Side-chain changes in a nanobody directed at a type III effector

The target is a type III effector from Gammaproteobacteria, or possibly one domain of it: MNATDATSDTAALTEESLLQLLETRPNEVEFEQVMAIIDAHYDYTPTRFINGVKGDQVINAAGENEGSCRIFAFAQRHELNTARTLACFGRFYRDDVLDQLNGKNHPNIRVFMRHGWAGIQFDGNPLTPRKLH

The starting binder is a nanobody (VHH): QVQLVESGGGLVQAGGSLRLSCAASGRISSDYLMGWFRQAPGKERESVAAINLVDDTTHYADSVKGRFTISRDNSKNTVYLQMNSLKPEDTAVYYCAALNLSGPGSPEAYIYWGQGTQVTVSS

This is the structural model for those sequences.
Amino acid sequence: MNATDATSDTAALTEESLLQLLETRPNEVEFEQVMAIIDAHYDYTPTRFINGVKGDQVINAAGENEGSCRIFAFAQRHELNTARTLACFGRFYRDDVLDQLNGKNHPNIRVFMRHGWAGIQFDGNPLTPRKLH
Amino acid sequence: QVQLVESGGGLVQAGGSLRLSCAASGRISSDYLMGWFRQAPGKERESVAAINLVDDTTHYADSVKGRFTISRDNSKNTVYLQMNSLKPEDTAVYYCAALNLSGPGSPEAYIYWGQGTQVTVSS
């Protein structure tokens, strides 16, 4: 009975296959896929984080911008560069931001484009690997 | 260090077409976006189109979708903006830009600009 196991459909996307997709076809990555992989593999803890540098930064309280918190922590763990990390935001990056590069929405995405990893500071550890049996 | 030189601007009747070119010198990696911005007199500069160099996917402002096409040549050193069905509202100085997404270390070098090329669409 293998037609419905974890290898058959959307549930077949693994952490490793998501990382491969980010490397080879980043424009096919959807935000919801990234959220699903993070939720399947990690326990999330709301965590304060800073994105950017003094004068050009977003300060995110614990519990704010939790998609960004998850993505930056996931991408940091896997040592994704700026471009691959941005791809994790899916259409929020590809459409909302890239169609309006001088826009003001999605400030965590836009500030990260400018400052990359040098600007990211977490007060704790948002993602703890979940043990699977 | 990246330098960008635009060409192809000019005067055109409404409904006409123009093709802008942007030649890049210096190294552009797959971690860059390249794109076109425009600025009309008395208005803020706005983004028009972008191409993501990792996979050549393209992005467009709503005001130009279906009319403008961004592309690049086989050498990948020249980016084009094909502008069709031009309207008087498209009148602006058009700037090529290269956005550096390679990560930490160069906030002042996040974006490189060309000199601009004038596009004027007469009614």

Residues are numbered sequentially along each chain, not by an antibody scheme. All structures, and all judgements of whether a change strengthens, weakens or maintains binding, are computed rather than measured.

The site is formed by helices and their adjoining loops. In the starting model, binder D31 in CDR1 hydrogen-bonds to target N81, rests on A83 and forms a salt bridge with R84. Binder H59 in CDR2 lies against target L98, and framework S47 meets target L101 and N102. In CDR3, binder L101 contacts target T82 and L86, the backbone of binder G103 bonds to target T82, and binder L99 and Y110 share target M113, with the tyrosine also reaching target R114. Each variant is built on the best design so far, the incumbent, and compared with it. Changed positions always belong to the binder.

1. The changes are H to L at position 59, L to Y at position 101 and P to I at position 107. Predicted affinity decreases sharply. In the incumbent, H59 rests on target L98 and binder L101 on target T82 and L86, while P107 has no stable partner. The variant cannot be placed reliably. A tyrosine hydroxyl may be hard to bury near target L86, but the other changes could also be responsible.

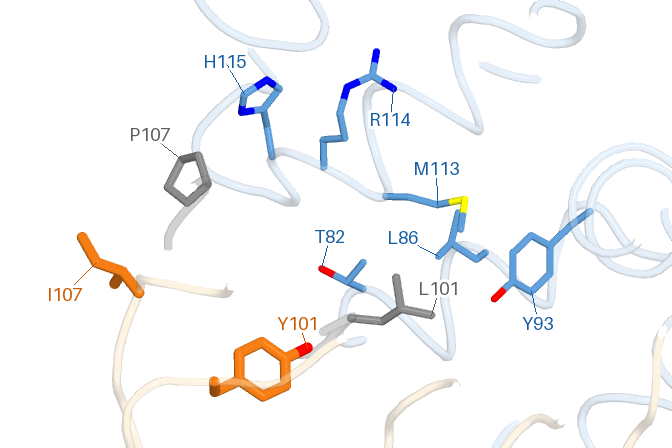
L to Y at position 101 and P to I at position 107, overlaid on the earlier pose near target T82, L86 and M113, with old side chains gray, new ones orange and target residues blue. The close-ups each come from a single predicted structure, whose polar contacts are dashed; some don't hold up in repeat predictions, and the text doesn't count them.

2. This variant combines H to F at position 59, L to T at position 101 and P to I at position 107. Again there is a large decrease in predicted affinity. No dependable binding geometry emerges. Threonine is shorter and more polar than leucine and may cover target L86 poorly. However, both variants so far remove H59 and introduce I107, so the cause need not lie at position 101.

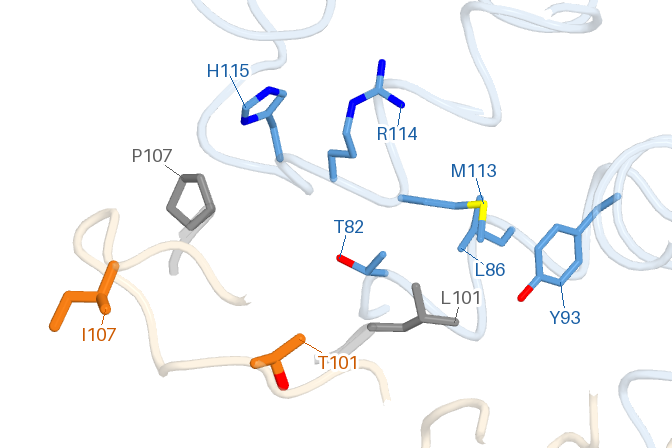
L to T at position 101 and P to I at position 107, overlaid on the earlier pose near target T82, L86 and M113.

3. With D to A at position 31 and A to P at position 50, predicted affinity decreases greatly. The model finds no convincing placement. Alanine cannot reproduce the aspartate's hydrogen bond to target N81 or its salt bridge with target R84. Binder A50 only grazes target L101, but proline there could distort the strand leading into CDR2.

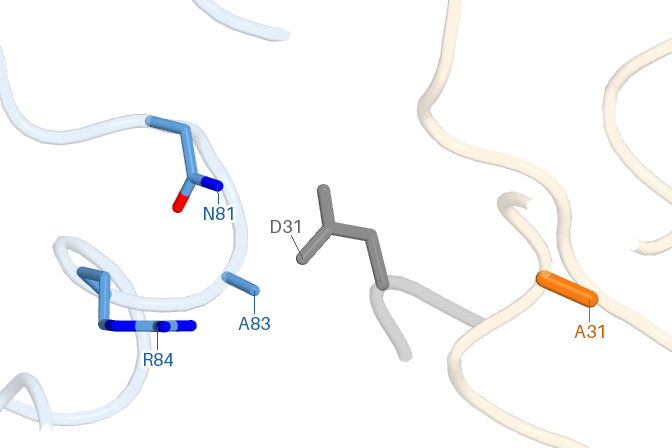
D to A at position 31, overlaid on the earlier pose beside target N81, A83 and R84.

4. The changes are G to P at position 105 and P to G at position 107. Predicted affinity increases sharply. Neither original CDR3 residue holds a lasting contact, whereas P105 lies against target E79 and W117, and G107 brushes target W117 and A118. Proline rings pack well against aromatic side chains, and glycine may let the loop turn closer to the surface. Both changes are carried forward.

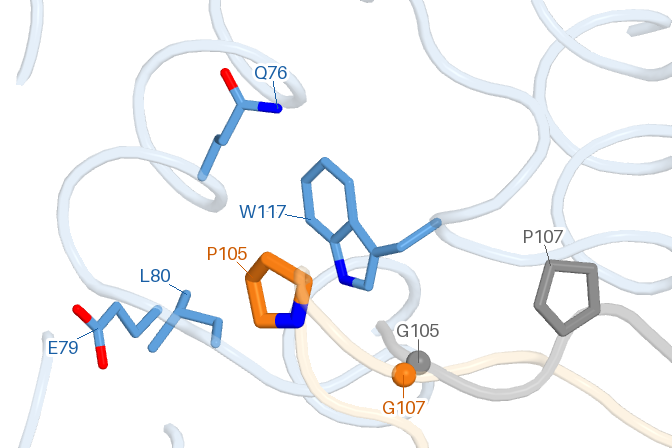
G to P at position 105 and P to G at position 107 near target E79 and W117, with the old binder overlaid on the new pose.

5. N to Q at position 52 is paired with A to V at position 109, and predicted affinity increases. N52 only skims target N27, Y93 and L98. Glutamine, one methylene longer, hydrogen-bonds to N27 and leans on L98. V109 loses the alanine's contact with target H115, while binder L33, F37 and S47 gain contacts with target L101 and binder A50 and H59 lose theirs. The longer amide is a plausible, though unisolated, source of the gain. This variant becomes the incumbent.

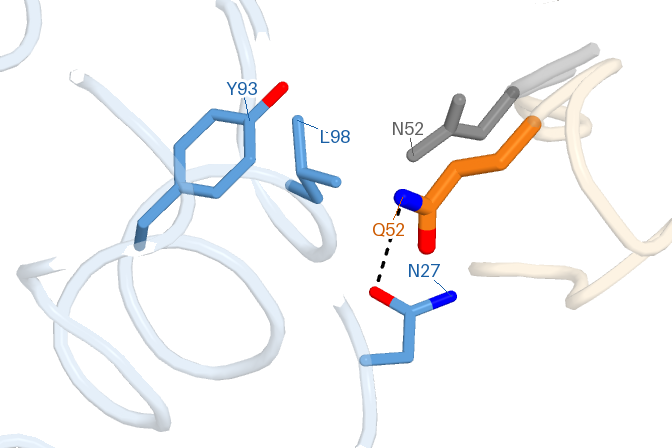
N to Q at position 52, with target N27, Y93 and L98.

6. This variant carries L to H at position 33, T to V at position 57 and L to F at position 101. Predicted affinity decreases. H33 gives up the leucine's nonpolar contacts with target L98 and L101, and V57 lacks the hydroxyl that can bond to target N27. In a shifted pose, F101 keeps target T82, A83 and L86, loses M113 and adds a backbone bond to T82. The losses at positions 33 and 57 may mask any benefit from the ring.

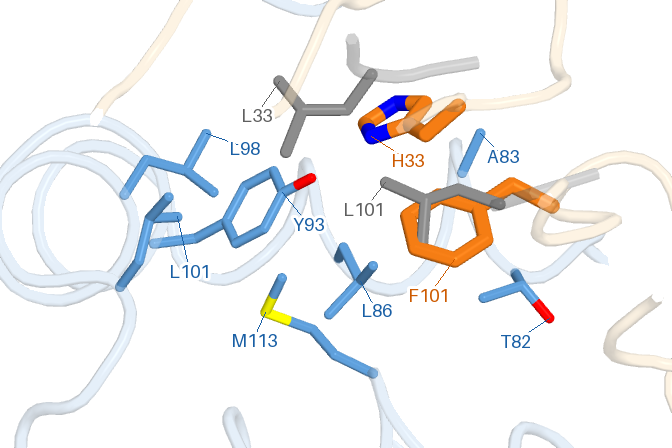
L to F at position 101 and L to H at position 33, with target T82, L86, Y93, L98 and L101.

7. After L to F at position 33, A to V at position 50 and Y to W at position 110, predicted affinity decreases steeply. F33 retains target L98 but not L101, which V50 now contacts. W110 lies on target T82 and R114 and bonds to the backbone of M113 and R114. These contacts hardly explain so large a fall. It may reflect the framework, where binder F37 and S47 lose interactions with target L101 and N102.

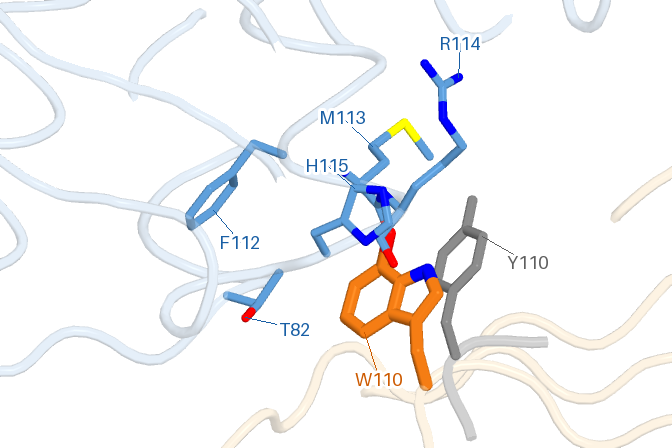
Y to W at position 110, with target T82, M113 and R114.

8. The changes are L to Y at position 33 and V to A at position 54. The result is a large decrease in predicted affinity, and the modelled complex is unreliable. In the incumbent, L33 sits against target L98 and L101, and V54 against target P26. A bulky, hydroxyl-bearing ring may suit the two leucines poorly, and alanine is probably too short to reach the proline.

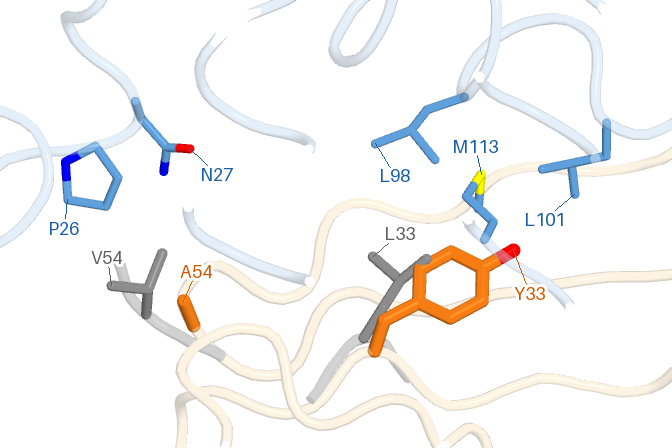
L to Y at position 33 and V to A at position 54, with target P26, L98 and L101.

9. Here V to A at position 54 accompanies Y to F at position 110. Predicted affinity decreases markedly. A54 no longer holds target P26, and F110 no longer holds target M113 and R114. The pose moves, adding CDR3 contacts elsewhere but losing some around target L101. Both changes look conservative, yet each removes a contact, which suggests that even small trims can unsettle this interface.

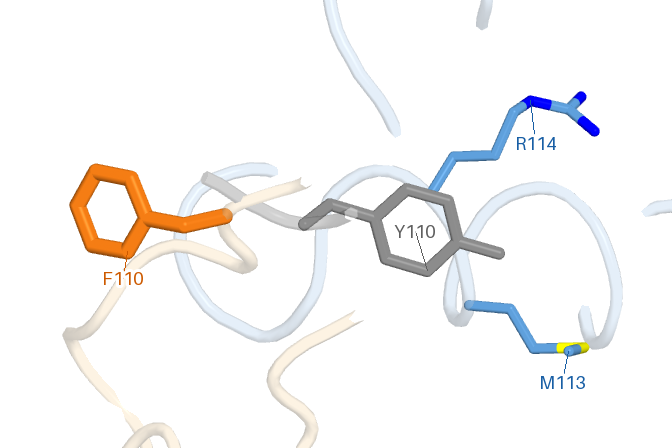
Y to F at position 110, with target M113 and R114.

10. With D to F at position 55 and L to M at position 101, predicted affinity decreases greatly. F55 trades a hydrogen bond to target N27 for contact with target P26. Binder V54 meanwhile loses that proline, and binder Q52 loses its own bond to N27. M101 keeps target M113 and the backbone bond with A83 but stops packing against T82, A83 and L86. Both a polar and a nonpolar anchor therefore appear weakened.

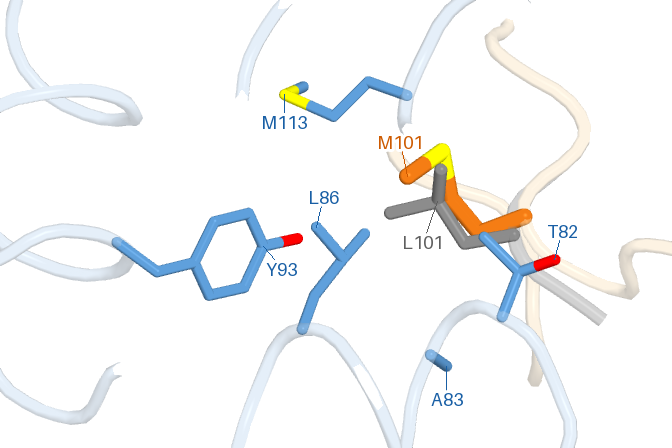
L to M at position 101, with target T82, A83, L86 and M113.

11. This variant combines D to N at position 31, Q to G at position 52 and Y to R at position 110. Predicted affinity decreases sharply. No trustworthy pose remains, so only the old contacts offer guidance. Glycine cannot replace the glutamine's reach to target N27 and L98, asparagine removes a negative charge beside target N81 and A83, and arginine could be repelled by target R114, on which the tyrosine rests.

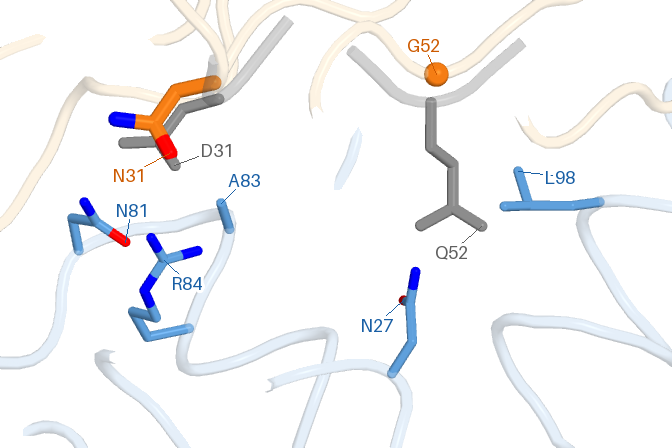
D to N at position 31 and Q to G at position 52, with target N27, N81, A83 and L98.

12. Q to L at position 52 and Y to Q at position 110 together decrease predicted affinity. L52 preserves contact with target L98, but its side chain cannot hydrogen-bond to target N27. Q110 stays engaged, bonding to the backbone of target M113 and lying against R114 and H115. Contacts around target L101 also rearrange. The result is consistent with the amide at position 52 contributing more than bulk.

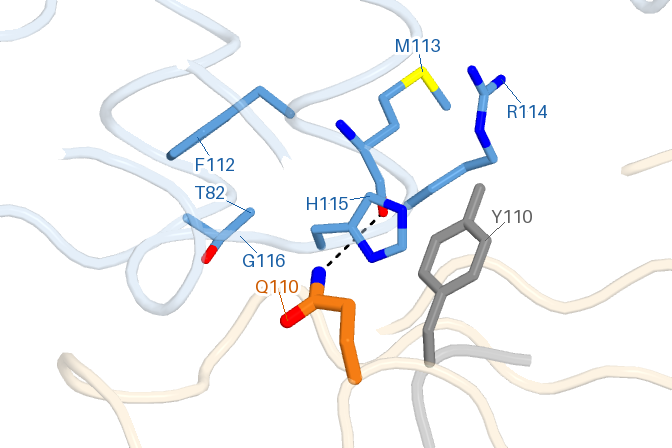
Y to Q at position 110, with target M113, R114 and H115.

13. The changes are S to R at position 102 and Y to R at position 110. Predicted affinity shows a large decrease. S102 only brushes target N81 and T82, whereas R102 rests on N81 and brings its positive charge close to target R84. R110 loses the tyrosine's contacts with target M113 and R114. Charge repulsion and lost packing probably act together.

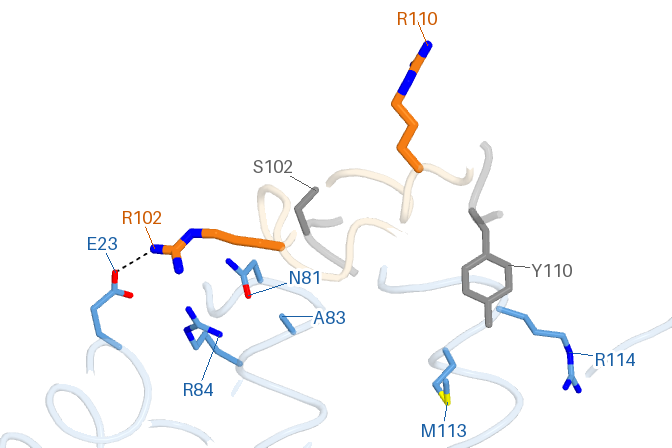
Y to R at position 110 and S to R at position 102, with target N81, R84, M113 and R114.

14. With V to F at position 54 and L to I at position 99, predicted affinity is essentially unchanged. F54 keeps target P26 and extends to T24, while I99 loses a marginal contact with target M113. Elsewhere CDR3 gains backbone bonds, but binder Y110 leaves target R114. Position 54 seems to tolerate a larger nonpolar group, although opposing effects could be cancelling. The incumbent is retained.

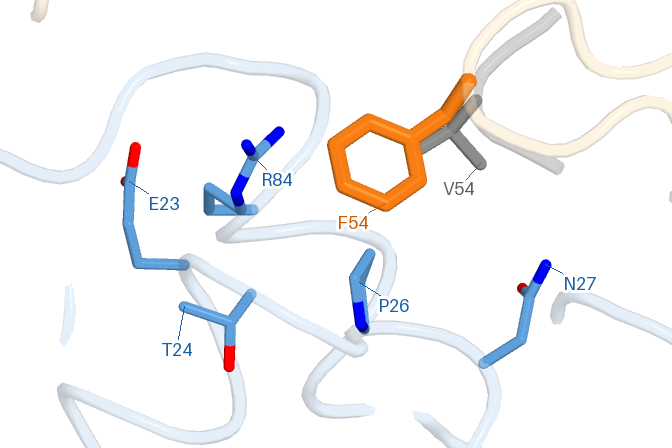
V to F at position 54, with target T24, P26 and N27.

15. This variant carries L to F at position 101, P to G at position 104 and S to G at position 106. Predicted affinity increases. F101 keeps the leucine's contacts with target T82, A83, L86 and M113, and as the pose shifts both it and binder G103 gain backbone bonds to T82. The new glycines lightly touch the surface around target W117, where their predecessors had no stable partner, while binder L33 and F37 release target L101. Since F101 also appears in variant 6, any benefit may depend on context, perhaps a more pliable loop. All three changes enter the incumbent.

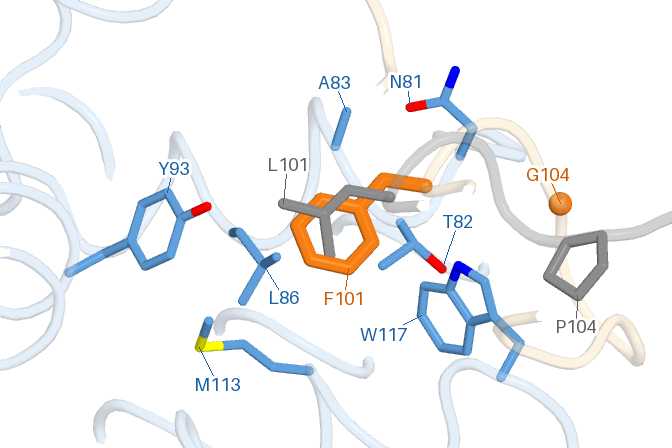
L to F at position 101 and P to G at position 104, with target T82, A83, L86, M113 and W117.

16. The changes are A to I at position 50, G to Y at position 104 and V to A at position 109. Predicted affinity decreases. I50 contacts target L101 as alanine does, and Y104 finds no lasting partner. In the current incumbent V109 lies against target R114 and H115, and the shorter alanine loses both. Binder Q52 also disengages from target N27 and L98, so the cost may be spread across the interface.

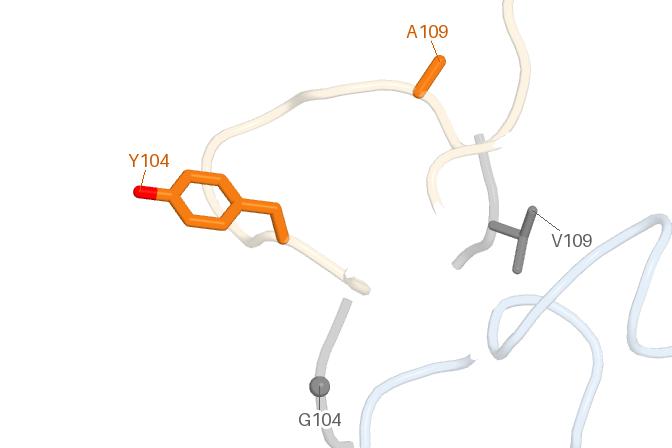
V to A at position 109 and G to Y at position 104, with the old binder overlaid on the new pose.

17. H to I at position 59 is combined with P to F at position 105, and predicted affinity decreases. Isoleucine still meets target L98 but cannot make the histidine's hydrogen bond to target D99. P105 nestles against target Q76, E79 and W117, whereas F105 only grazes Q76 and W117. Greater hydrophobicity apparently does not compensate for a lost polar bond and a looser fit.

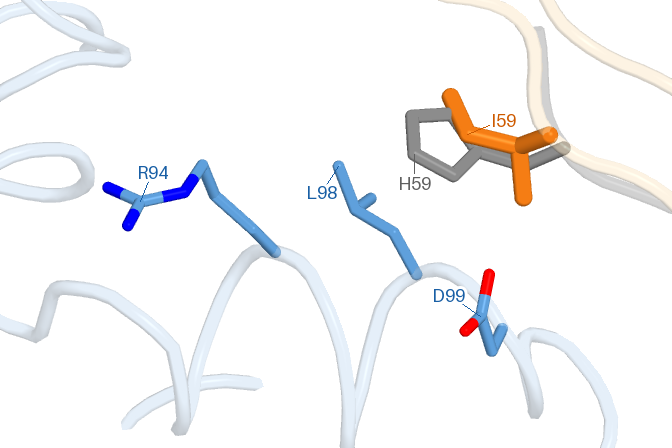
H to I at position 59, with target R94, L98 and D99.

18. This variant has A to K at position 50, G to Q at position 103 and G to N at position 107. Predicted affinity decreases steeply, and the binder cannot be positioned with confidence. In the incumbent, G103 pairs backbone to backbone with target T82, as G107 does with target W117 and A118. Side chains may obstruct these close approaches, while lysine would put a charge beside the nonpolar target L101.

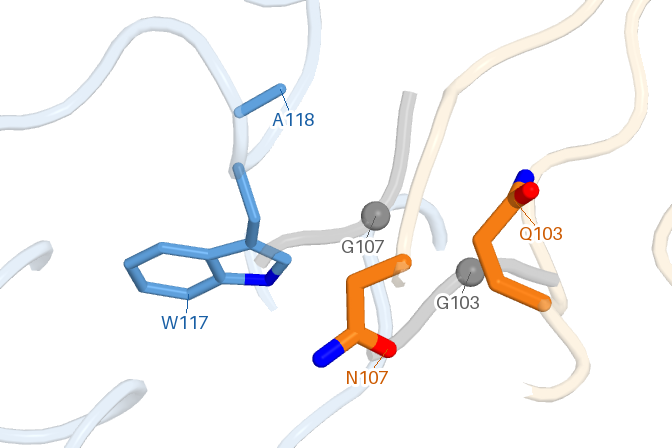
G to N at position 107 and G to Q at position 103, overlaid on the earlier pose with target W117 and A118.

The best design is variant 15, which also inherits the changes of variants 4 and 5 and has a much higher predicted affinity than the start: QVQLVESGGGLVQAGGSLRLSCAASGRISSDYLMGWFRQAPGKERESVAAIQLVDDTTHYADSVKGRFTISRDNSKNTVYLQMNSLKPEDTAVYYCAALNFSGGPGGEVYIYWGQGTQVTVSS

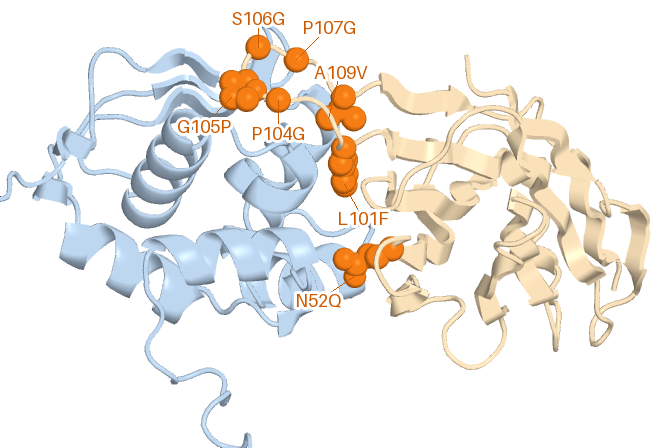
The whole final complex, with the target pale blue, the binder pale orange and side chains that differ from the start as orange spheres.

Every variant contains several changes, so preferences at single positions remain inferences. The predictions favor a CDR3 that lays its backbone against the target. Phenylalanine at position 101 covers target T82, A83, L86 and M113, and glycines at positions 103 and 107 bond to the backbone of target T82, W117 and A118. A compact proline at position 105, flanked by glycines, meets target Q76, E79 and W117, and valine at position 109 reaches target R114 and H115.

Outside CDR3, the predictions favor polar side chains matched to particular partners: binder D31 for target N81, binder Q52 and D55 for target N27, and binder H59 for target L98 and D99. They also favor a nonpolar group at least as large as valine at position 54, against target P26, and a small one at position 50, beside target L101. Binder L33 and Y110 are best retained, since every variant replacing either has lower predicted affinity. The predictions disfavor positive charge near target R84 or R114, hydrophobic replacements for the hydrogen-bonding residues of CDR2, and added bulk in the glycine-rich turn of CDR3.